The target is a Roadblock/LAMTOR2 domain-containing protein from Candidatus Lokiarchaeota. The binding site was a mostly helical surface, with hydrophobic side chains flanked by polar ones.

Target sequence: MPITLGQKIMKQLKNKSLTISQLSGILRKDEPSIRTTINRLKEKKLVSETGDFIDRYKIYKIADKSINAIFALNILMNIKGVKAVNLVTTEGIPVDTILPEGADPKNEMRYAAMTSAIVSLSERACRETKKGDLNLVLIEGQEGKLLVVGCGSEFVISLSLDDTISNEQLFTEYFKTIDIIRSTLVNLQED

Starting design, a 65-residue minibinder with two helices: SLSKKEKKIMEKLAKLFNKTSRKFFDLKQEIDDNDLDDDEIEEIEKEAEKLIEKFLKDADKILNS

The predicted pose of the binder on its target:
């Protein structure tokens, strides 16, 4: 699955505030395509304008919503036994992924695609069996777990857990932190 | 629907989270904005980790209020 132009733009804006002209040069993509994609990201509140200009070009930055999501993933990554975390929109747009040290960067796309597929199927299952909104999905493998949690109407978080974390630890020690994070992100998106 | 108490608690959590996330991002941005050596980067990473620890401690306090 190829990296989208939106993902490339988000990656650049995590590092530095940039104009459409600068993004066009860095990404080697025509300005109209960059502008169209920036407008979509603004509509989803993932990117915002700084209010400043360079040569009459607006300077864009990562929005507070995205900053909050990045912080959430870093908190979750600090949990012992968590090897990777991934945040995806409910439409399947990857927002951010944190991988273990030395991991292949291509795994970001694999985690995003996998998370999106799991969520789509699970939401349909909940709807068709009248179980309400998706709460969580736990996939237990022989060498660890994948935990996927809904984060309101806009986000889904997935955690890749190694085999050192028991279900008991997950649901007694760690889920409180996970629940705080998803509840806080839901509350913040009301603005 | 949330009770009045629950809504107040969530407002406190949201404010704490937003404030701390901004500080965390600004700290990480210092690494990208400056040509720091490995020791300076490590010091900033330690400060970023302290922000996470403090957030979790303060969040727990709010939830148990």
């Amino acid at each position: 699955m190829p990296i989208t132009l939106g993902q490339k733009i988000m990656k650049q804006l995590k590092n530095k505030s940039l104009t459409i002209s600068q993004l066009s040069g860095i990404l080697r993509k025509d300005e109209p395509s960059i502008r169209t994609t920036i407008n979509r990201l603004k509509e989803k509140k993932l990117v915002s304008e700084t209010g400043d200009f360079i040569d009459r070009y607006k300077i864009y930055k990562i929005a507070d919503k995205s900053i909050n999501a990045i912080f959430a993933l870093n908190i979750l990554m600090n949990i012992k036994g968590v090897k990777a975390v991934n945040l995806v929109t409910t439409e399947g747009i990857p927002v951010d992924t944190i991988l273990p040290e030395g991991a292949d960067p291509k795994n970001e796309m694999r985690y995003a695609a996998m998370t999106s597929a799991i969520v789509s199927l699970s939401e349909r299952a909940c709807r068709e069996t009248k179980k309400g909104d998706l709460n969580l999905v736990l996939i237990e493998g022989q060498e660890g777990k994948l935990l996927v949690v809904g984060c309101g109407s806009e986000f889904v978080i997935s955690l890749s857990l190694d085999d050192t974390i028991s279900n008991e630890q997950l649901f007694t020690e760690y889920f409180k932190t996970i629940d705080i994070i998803r509840s806080t992100l839901v509350n913040l998106q009301e603005d | 629907s949330l009770s009045k108490k629950e809504k107040k608690i969530m407002e406190k959590l949201a404010k704490l989270f937003n404030k701390t996330s901004r500080k965390f991002f600004d700290l990480k941005q210092e690494i990208d904005d400056n040509d720091l050596d490995d020791d300076e980067i490590e010091e900033i990473e330690k400060e970023a980790e302290k922000l996470i620890e403090k957030f979790l401690k303060d969040a727990d306090k709010i939830l148990n209020s």

All the structures and binding effects below were predicted by computation, and none was measured. Mutations are always in the binder, and each round was compared with the reference, meaning the best design up to that point.

Round 1 changed T to S at position 20, which rested on target F71, and I to M at position 52, which touched target N74, I75 and N78. With these mutations, predicted binding appeared enhanced, and this became the reference. S20 stayed on F71, while M52 traded N78 for F71. The flexible methionine may have fitted better against that ring, though neither mutation was tested alone.

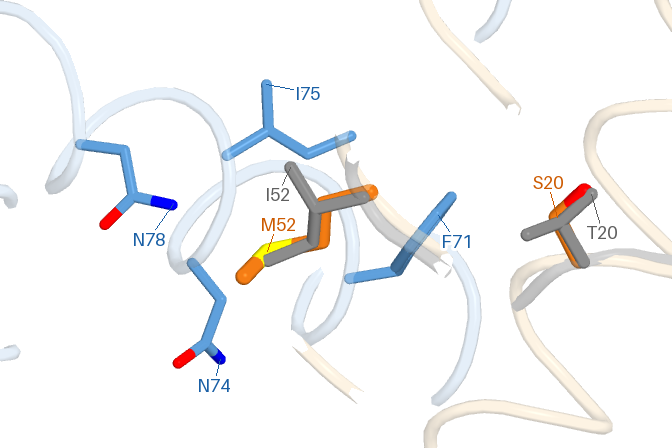
I52M and T20S beside target F71, N74, I75 and N78, with old side chains gray, new ones orange and target residues blue. Only one of the repeated predictions is pictured each time, with dashes for its possible hydrogen bonds; the description keeps to bonds found in a majority of the models.

Round 2 changed A to V at position 14, S to A at 21 and D to N at 33. A14 had grazed target N187 and L188, S21 had touched I67 and F71 and hydrogen-bonded to N68, and D33 had no lasting contact. The trio made a better predicted binder and was carried forward. V14 sat firmly against N187 and L188, plausibly filling space that alanine left open. A21 stayed on N68 and F71 without the hydrogen bond, and N33 brushed target N15.

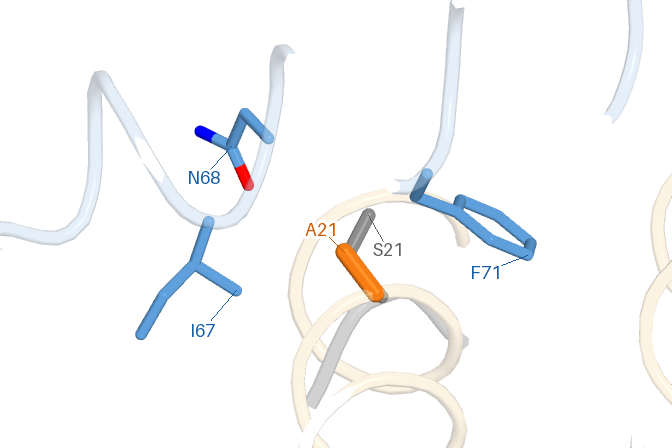
S21A with target I67, N68 and F71.

Round 3 tried K to E at position 8, F to Y at 25 and D to A at 32. K8 had no regular target partner, F25 lay on target I62, I67 and I70, and D32 skimmed N15. The predicted call was no real change, so the reference stayed. Y25 kept that packing and hydrogen-bonded to the target K14 backbone, A32 settled on N15, and E8 remained uninvolved. The new bond may merely have repaid the cost of taking a hydroxyl out of water.

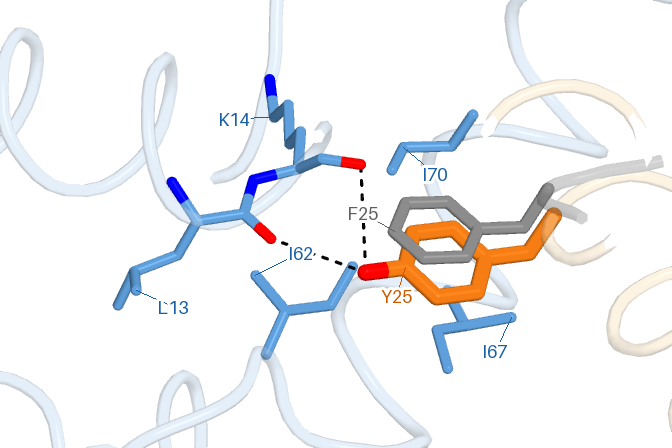
F25Y with target L13, K14, I62, I67 and I70.

Round 4 swapped F to Y at position 17, which nestled among target N68, F71, A72, T184 and L188, and L to I at 56, which touched I75 and T177. Predicted binding appeared greatly diminished, and both were dropped. Y17 hydrogen-bonded to the backbone of N68 and A72, and I56 added I180. A hydroxyl may sit badly in that largely hydrophobic pocket, but the branched isoleucine could also have contributed.

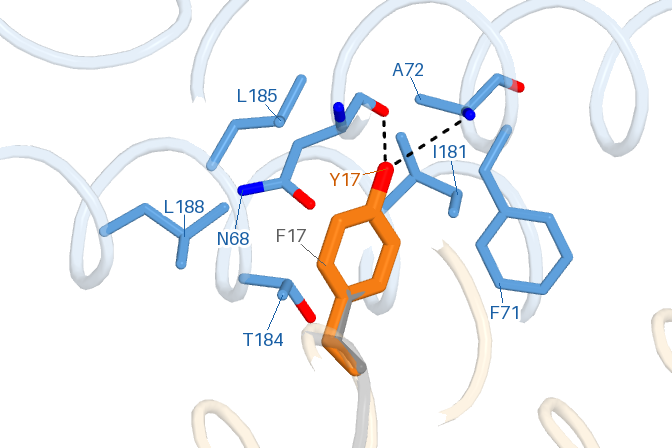
F17Y with target residues including N68, F71, A72, T184 and L188.

Round 5 paired L to N at position 13, previously just grazing target T184, with F to T at 17, in the same pocket. The result was a roughly equivalent predicted binder, which was not kept. T17 lost F71 and A72, while N13 hydrogen-bonded to target T184 and N187. Those bonds may have offset the loss of the ring.

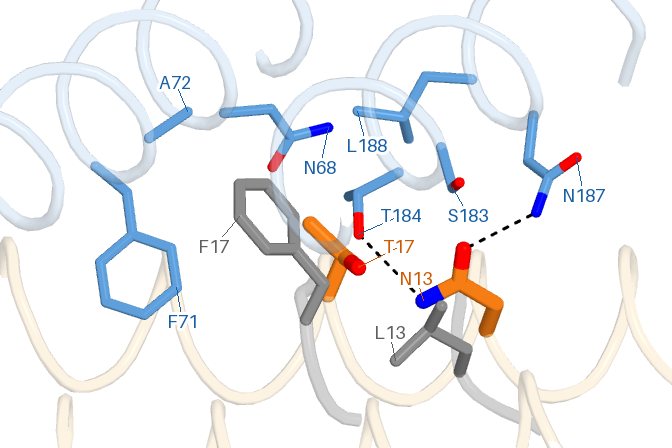
F17T and L13N with target residues including F71, A72, T184 and N187.

Round 6 changed V to N at position 14, F to H at 24 and Q to N at 29. V14 had leaned on target N187 and L188, F24 on I70, F71 and N74, and Q29 on N15, with a hydrogen bond to the K14 backbone. The prediction was reduced binding, and the reference stood. N14 only brushed T184 and N187, H24 lost I70, and N29 kept its bond but left N15. Replacing two hydrophobic side chains with polar ones probably weakened the packing.

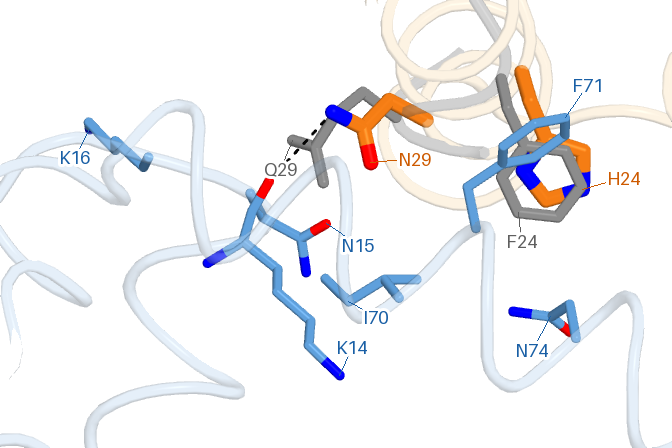
F24H and Q29N with target K14, N15, K16, I70, F71 and N74.

Round 7 tried N to D at position 18, F to M at 24 and D to E at 32. N18 had hydrogen-bonded to target N68, F24 had covered I70, F71 and N74, and D32 had skimmed N15. Modelled binding appeared sharply diminished, so none was kept. D18 preserved the bond and E32 reached N15, but M24 held only F71. Losing the broad aromatic face was a likely cost, although the new charge at 18 may also have mattered.

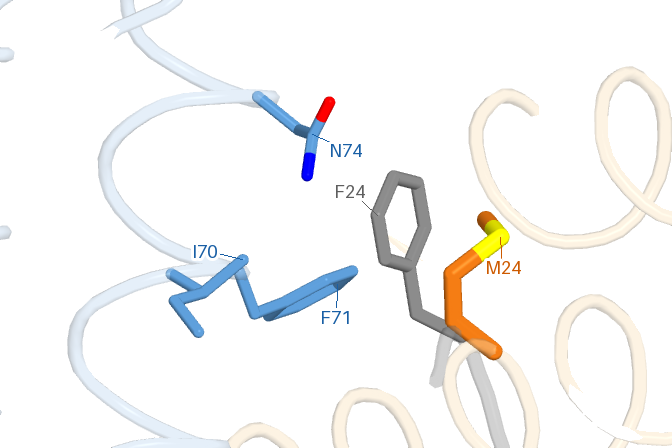
F24M with target I70, F71 and N74.

Round 8 combined D to A at position 32, at the fringe of target N15, with D to E at 60, which formed a salt bridge with target K176. This made a better predicted binder and became the reference. A32 packed against N15, and E60 kept the bridge. Glutamate's reach may have eased the pairing, and both replacements favor helices more than aspartate does. The alanine had also appeared in the neutral round 3, so its own share was unclear.

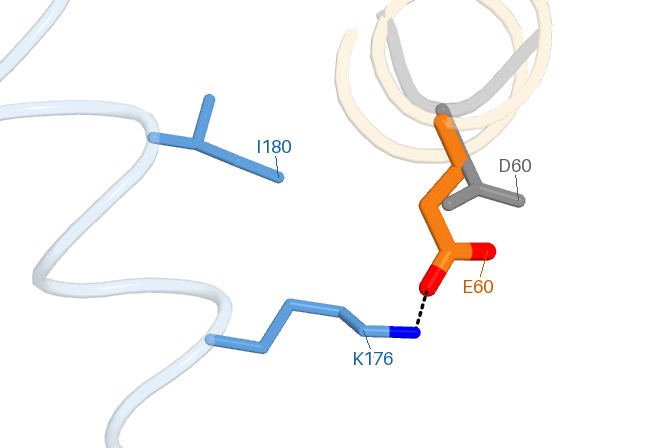
D60E with target K176 and I180.

Round 9 changed F to Y at position 55, which lay on target F71, I75 and I180, and L to N at 63, also on I180. The predicted call was little effect on binding, and the reference stayed. Y55 exchanged I180 for I181, and N63 still touched I180. This side of the interface seemed to tolerate some polarity.

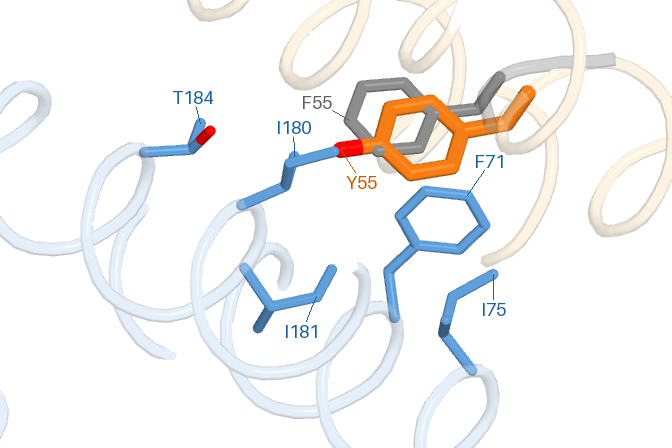
F55Y with target F71, I75, I180, I181 and T184.

Round 10 tried F to Y at position 24, over target I70, F71 and N74, and M to F at 52, against F71, N74 and I75. Predicted binding appeared diminished, and the pair was discarded. Both kept their partners, with Y24 adding a hydrogen bond to N74 and F52 reaching N78. However, binder E49 lost its hydrogen bond to target N78, so the rigid ring at 52 may have crowded that corner.

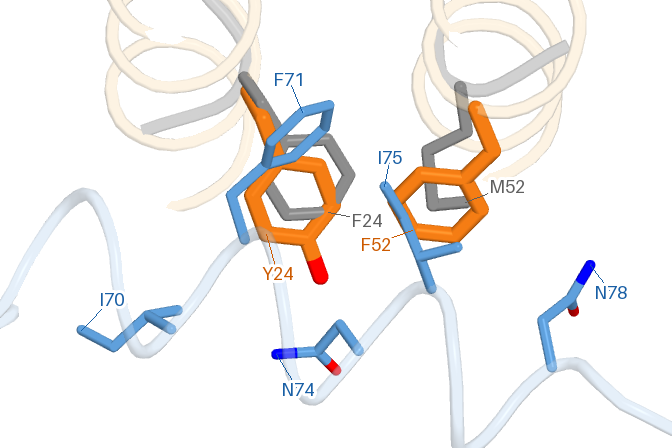
M52F and F24Y with target I70, F71, N74, I75 and N78.

Round 11 changed M to L at position 10, which touched target N187, and V back to A at 14, which rested on N187 and L188. Together they made a poorer predicted binder and were not kept. L10 hydrogen-bonded to N187 through its backbone, while A14 hardly reached either partner. That fitted the idea that valine filled a useful space.

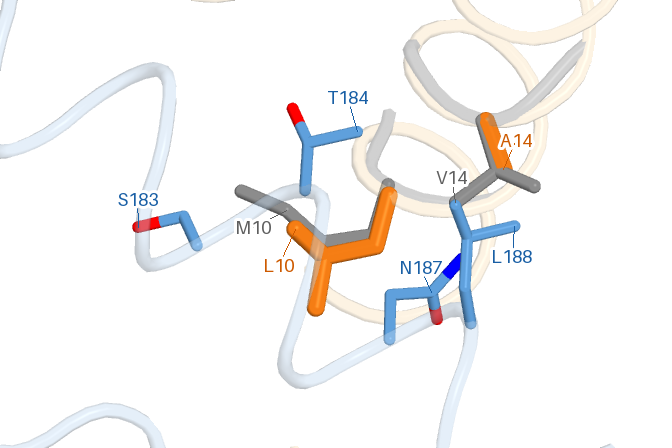
V14A and M10L with target S183, T184, N187 and L188.

Round 12 revisited F to Y at position 17, in the pocket between target F71 and L188, alongside N to L at 33, which by then hydrogen-bonded to the target N15 backbone. The prediction was reduced binding, leaving the reference unchanged. Y17 again bonded to the backbone of N68 and A72. L33 touched target K16 instead of N15, and binder Q29 also lost its bond to N15. A second setback with tyrosine cast more suspicion on it, though those lost bonds offered another explanation.

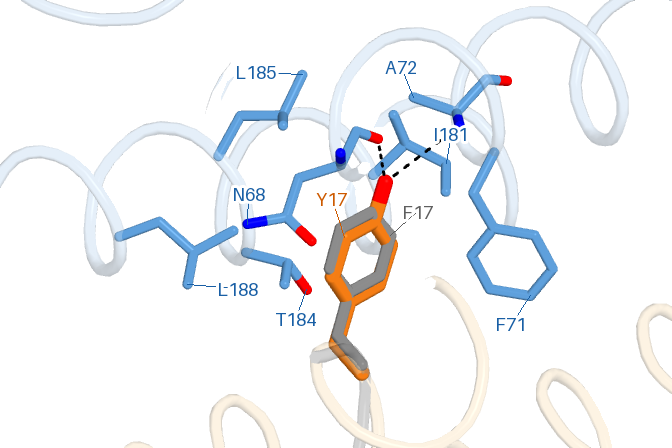
F17Y with target residues including N68, F71, A72, L185 and L188.

Round 13 changed M to V at position 10, V to L at 14 and F to L at 24. The old residues had touched target N187, N187 and L188, and I70, F71 and N74, respectively. Computed binding appeared greatly diminished, and all three were dropped. V10 and L14 kept the same partners, while L24 lost I70. Leucine may have been too bulky at 14 or too small at 24, but the contacts alone did not explain so large a drop.

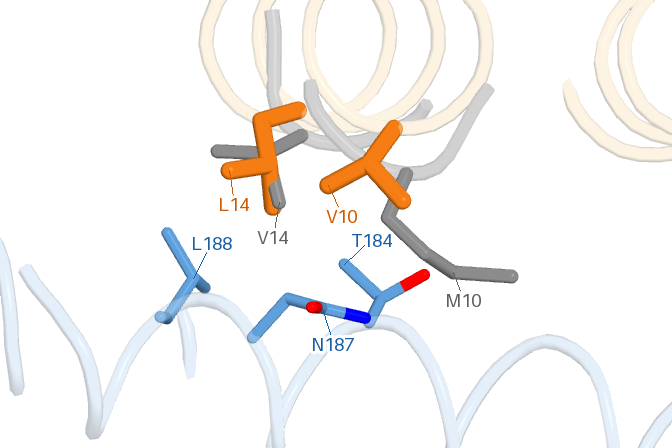
V14L and M10V with target T184, N187 and L188.

Round 14 tried F to L at position 17, F to W at 25 and L to I at 51. F17 had filled its usual pocket, F25 had lain on target K14, I62, I67 and I70, and L51 had grazed F71. These made a poorer predicted binder, so the reference held. W25 kept its partners and I51 packed on F71, but L17 lost A72 and L188. An underfilled pocket, without the compensating bonds of round 5, was one possible cause.

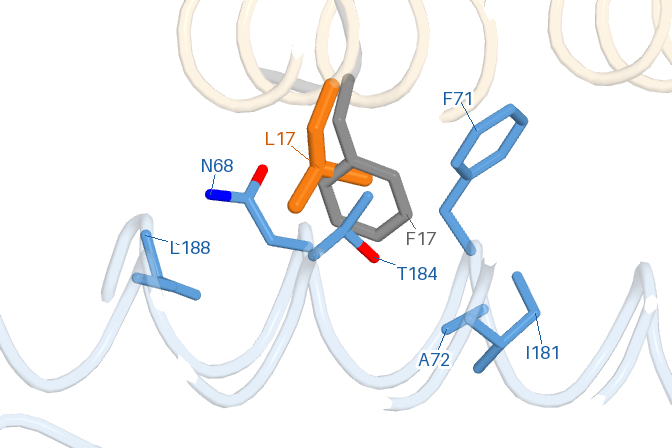
F17L with target N68, F71, A72, I181, T184 and L188.

Round 15 changed A to F at position 21, which sat against target F71, and E to W at 60, the partner of target K176. The predicted call was much weaker binding, and neither was kept. The binder shifted, placing F21 on target D64 and I67, and W60 on I75, N78, I79 and T177. The K176 salt bridge vanished, as did the one between binder R22 and target D64. The large rings probably could not fit the original arrangement.

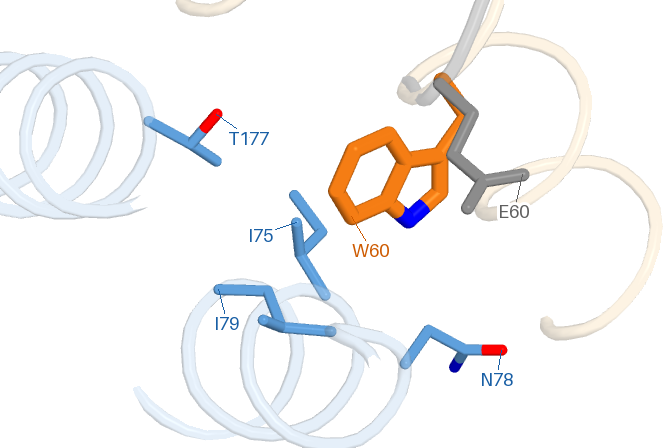
E60W with target I75, N78, I79 and T177, the old binder overlaid on the new pose.

The best design overall came from round 8. It carried A14V, T20S, S21A, D32A, D33N, I52M and D60E, had a confidently modelled interface, and was predicted to bind far better than the start.

Final sequence: SLSKKEKKIMEKLVKLFNKSARKFFDLKQEIANNDLDDDEIEEIEKEAEKLMEKFLKDAEKILNS

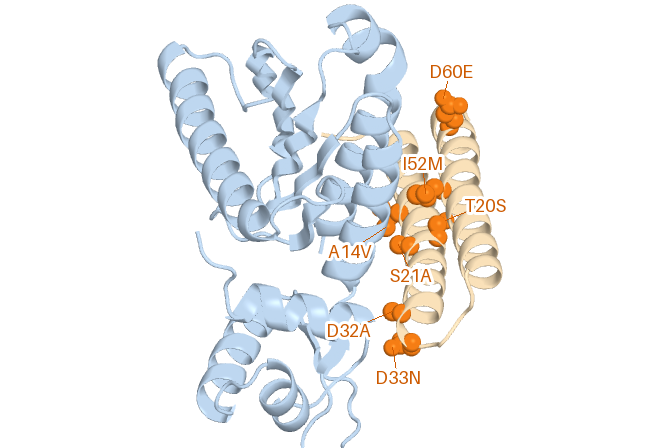
The whole final complex, with the target pale blue, the binder pale orange and side chains that differ from the start as orange spheres.

For this target, the predictions favored a hydrophobic core around target F71: phenylalanine at binder positions 17 and 24, flexible methionine at 52, and small residues at 20 and 21. Valine suited position 14, beside target L188, while aromatic rings at 25 and 55 covered the neighboring isoleucines, with tyrosine apparently tolerated at both. Around the rim, the favored design paired binder R22 with target D64, E60 with K176, N18 with N68 and E49 with N78, while Q29 and N33 met the target backbone near N15.

The predictions argued against replacing F24 or V14, putting tyrosine or leucine at 17, or adding large rings at 21 and 60. Since mutations always came in groups, these preferences remained inferences, and extra hydrogen bonds were no guarantee of better predicted binding.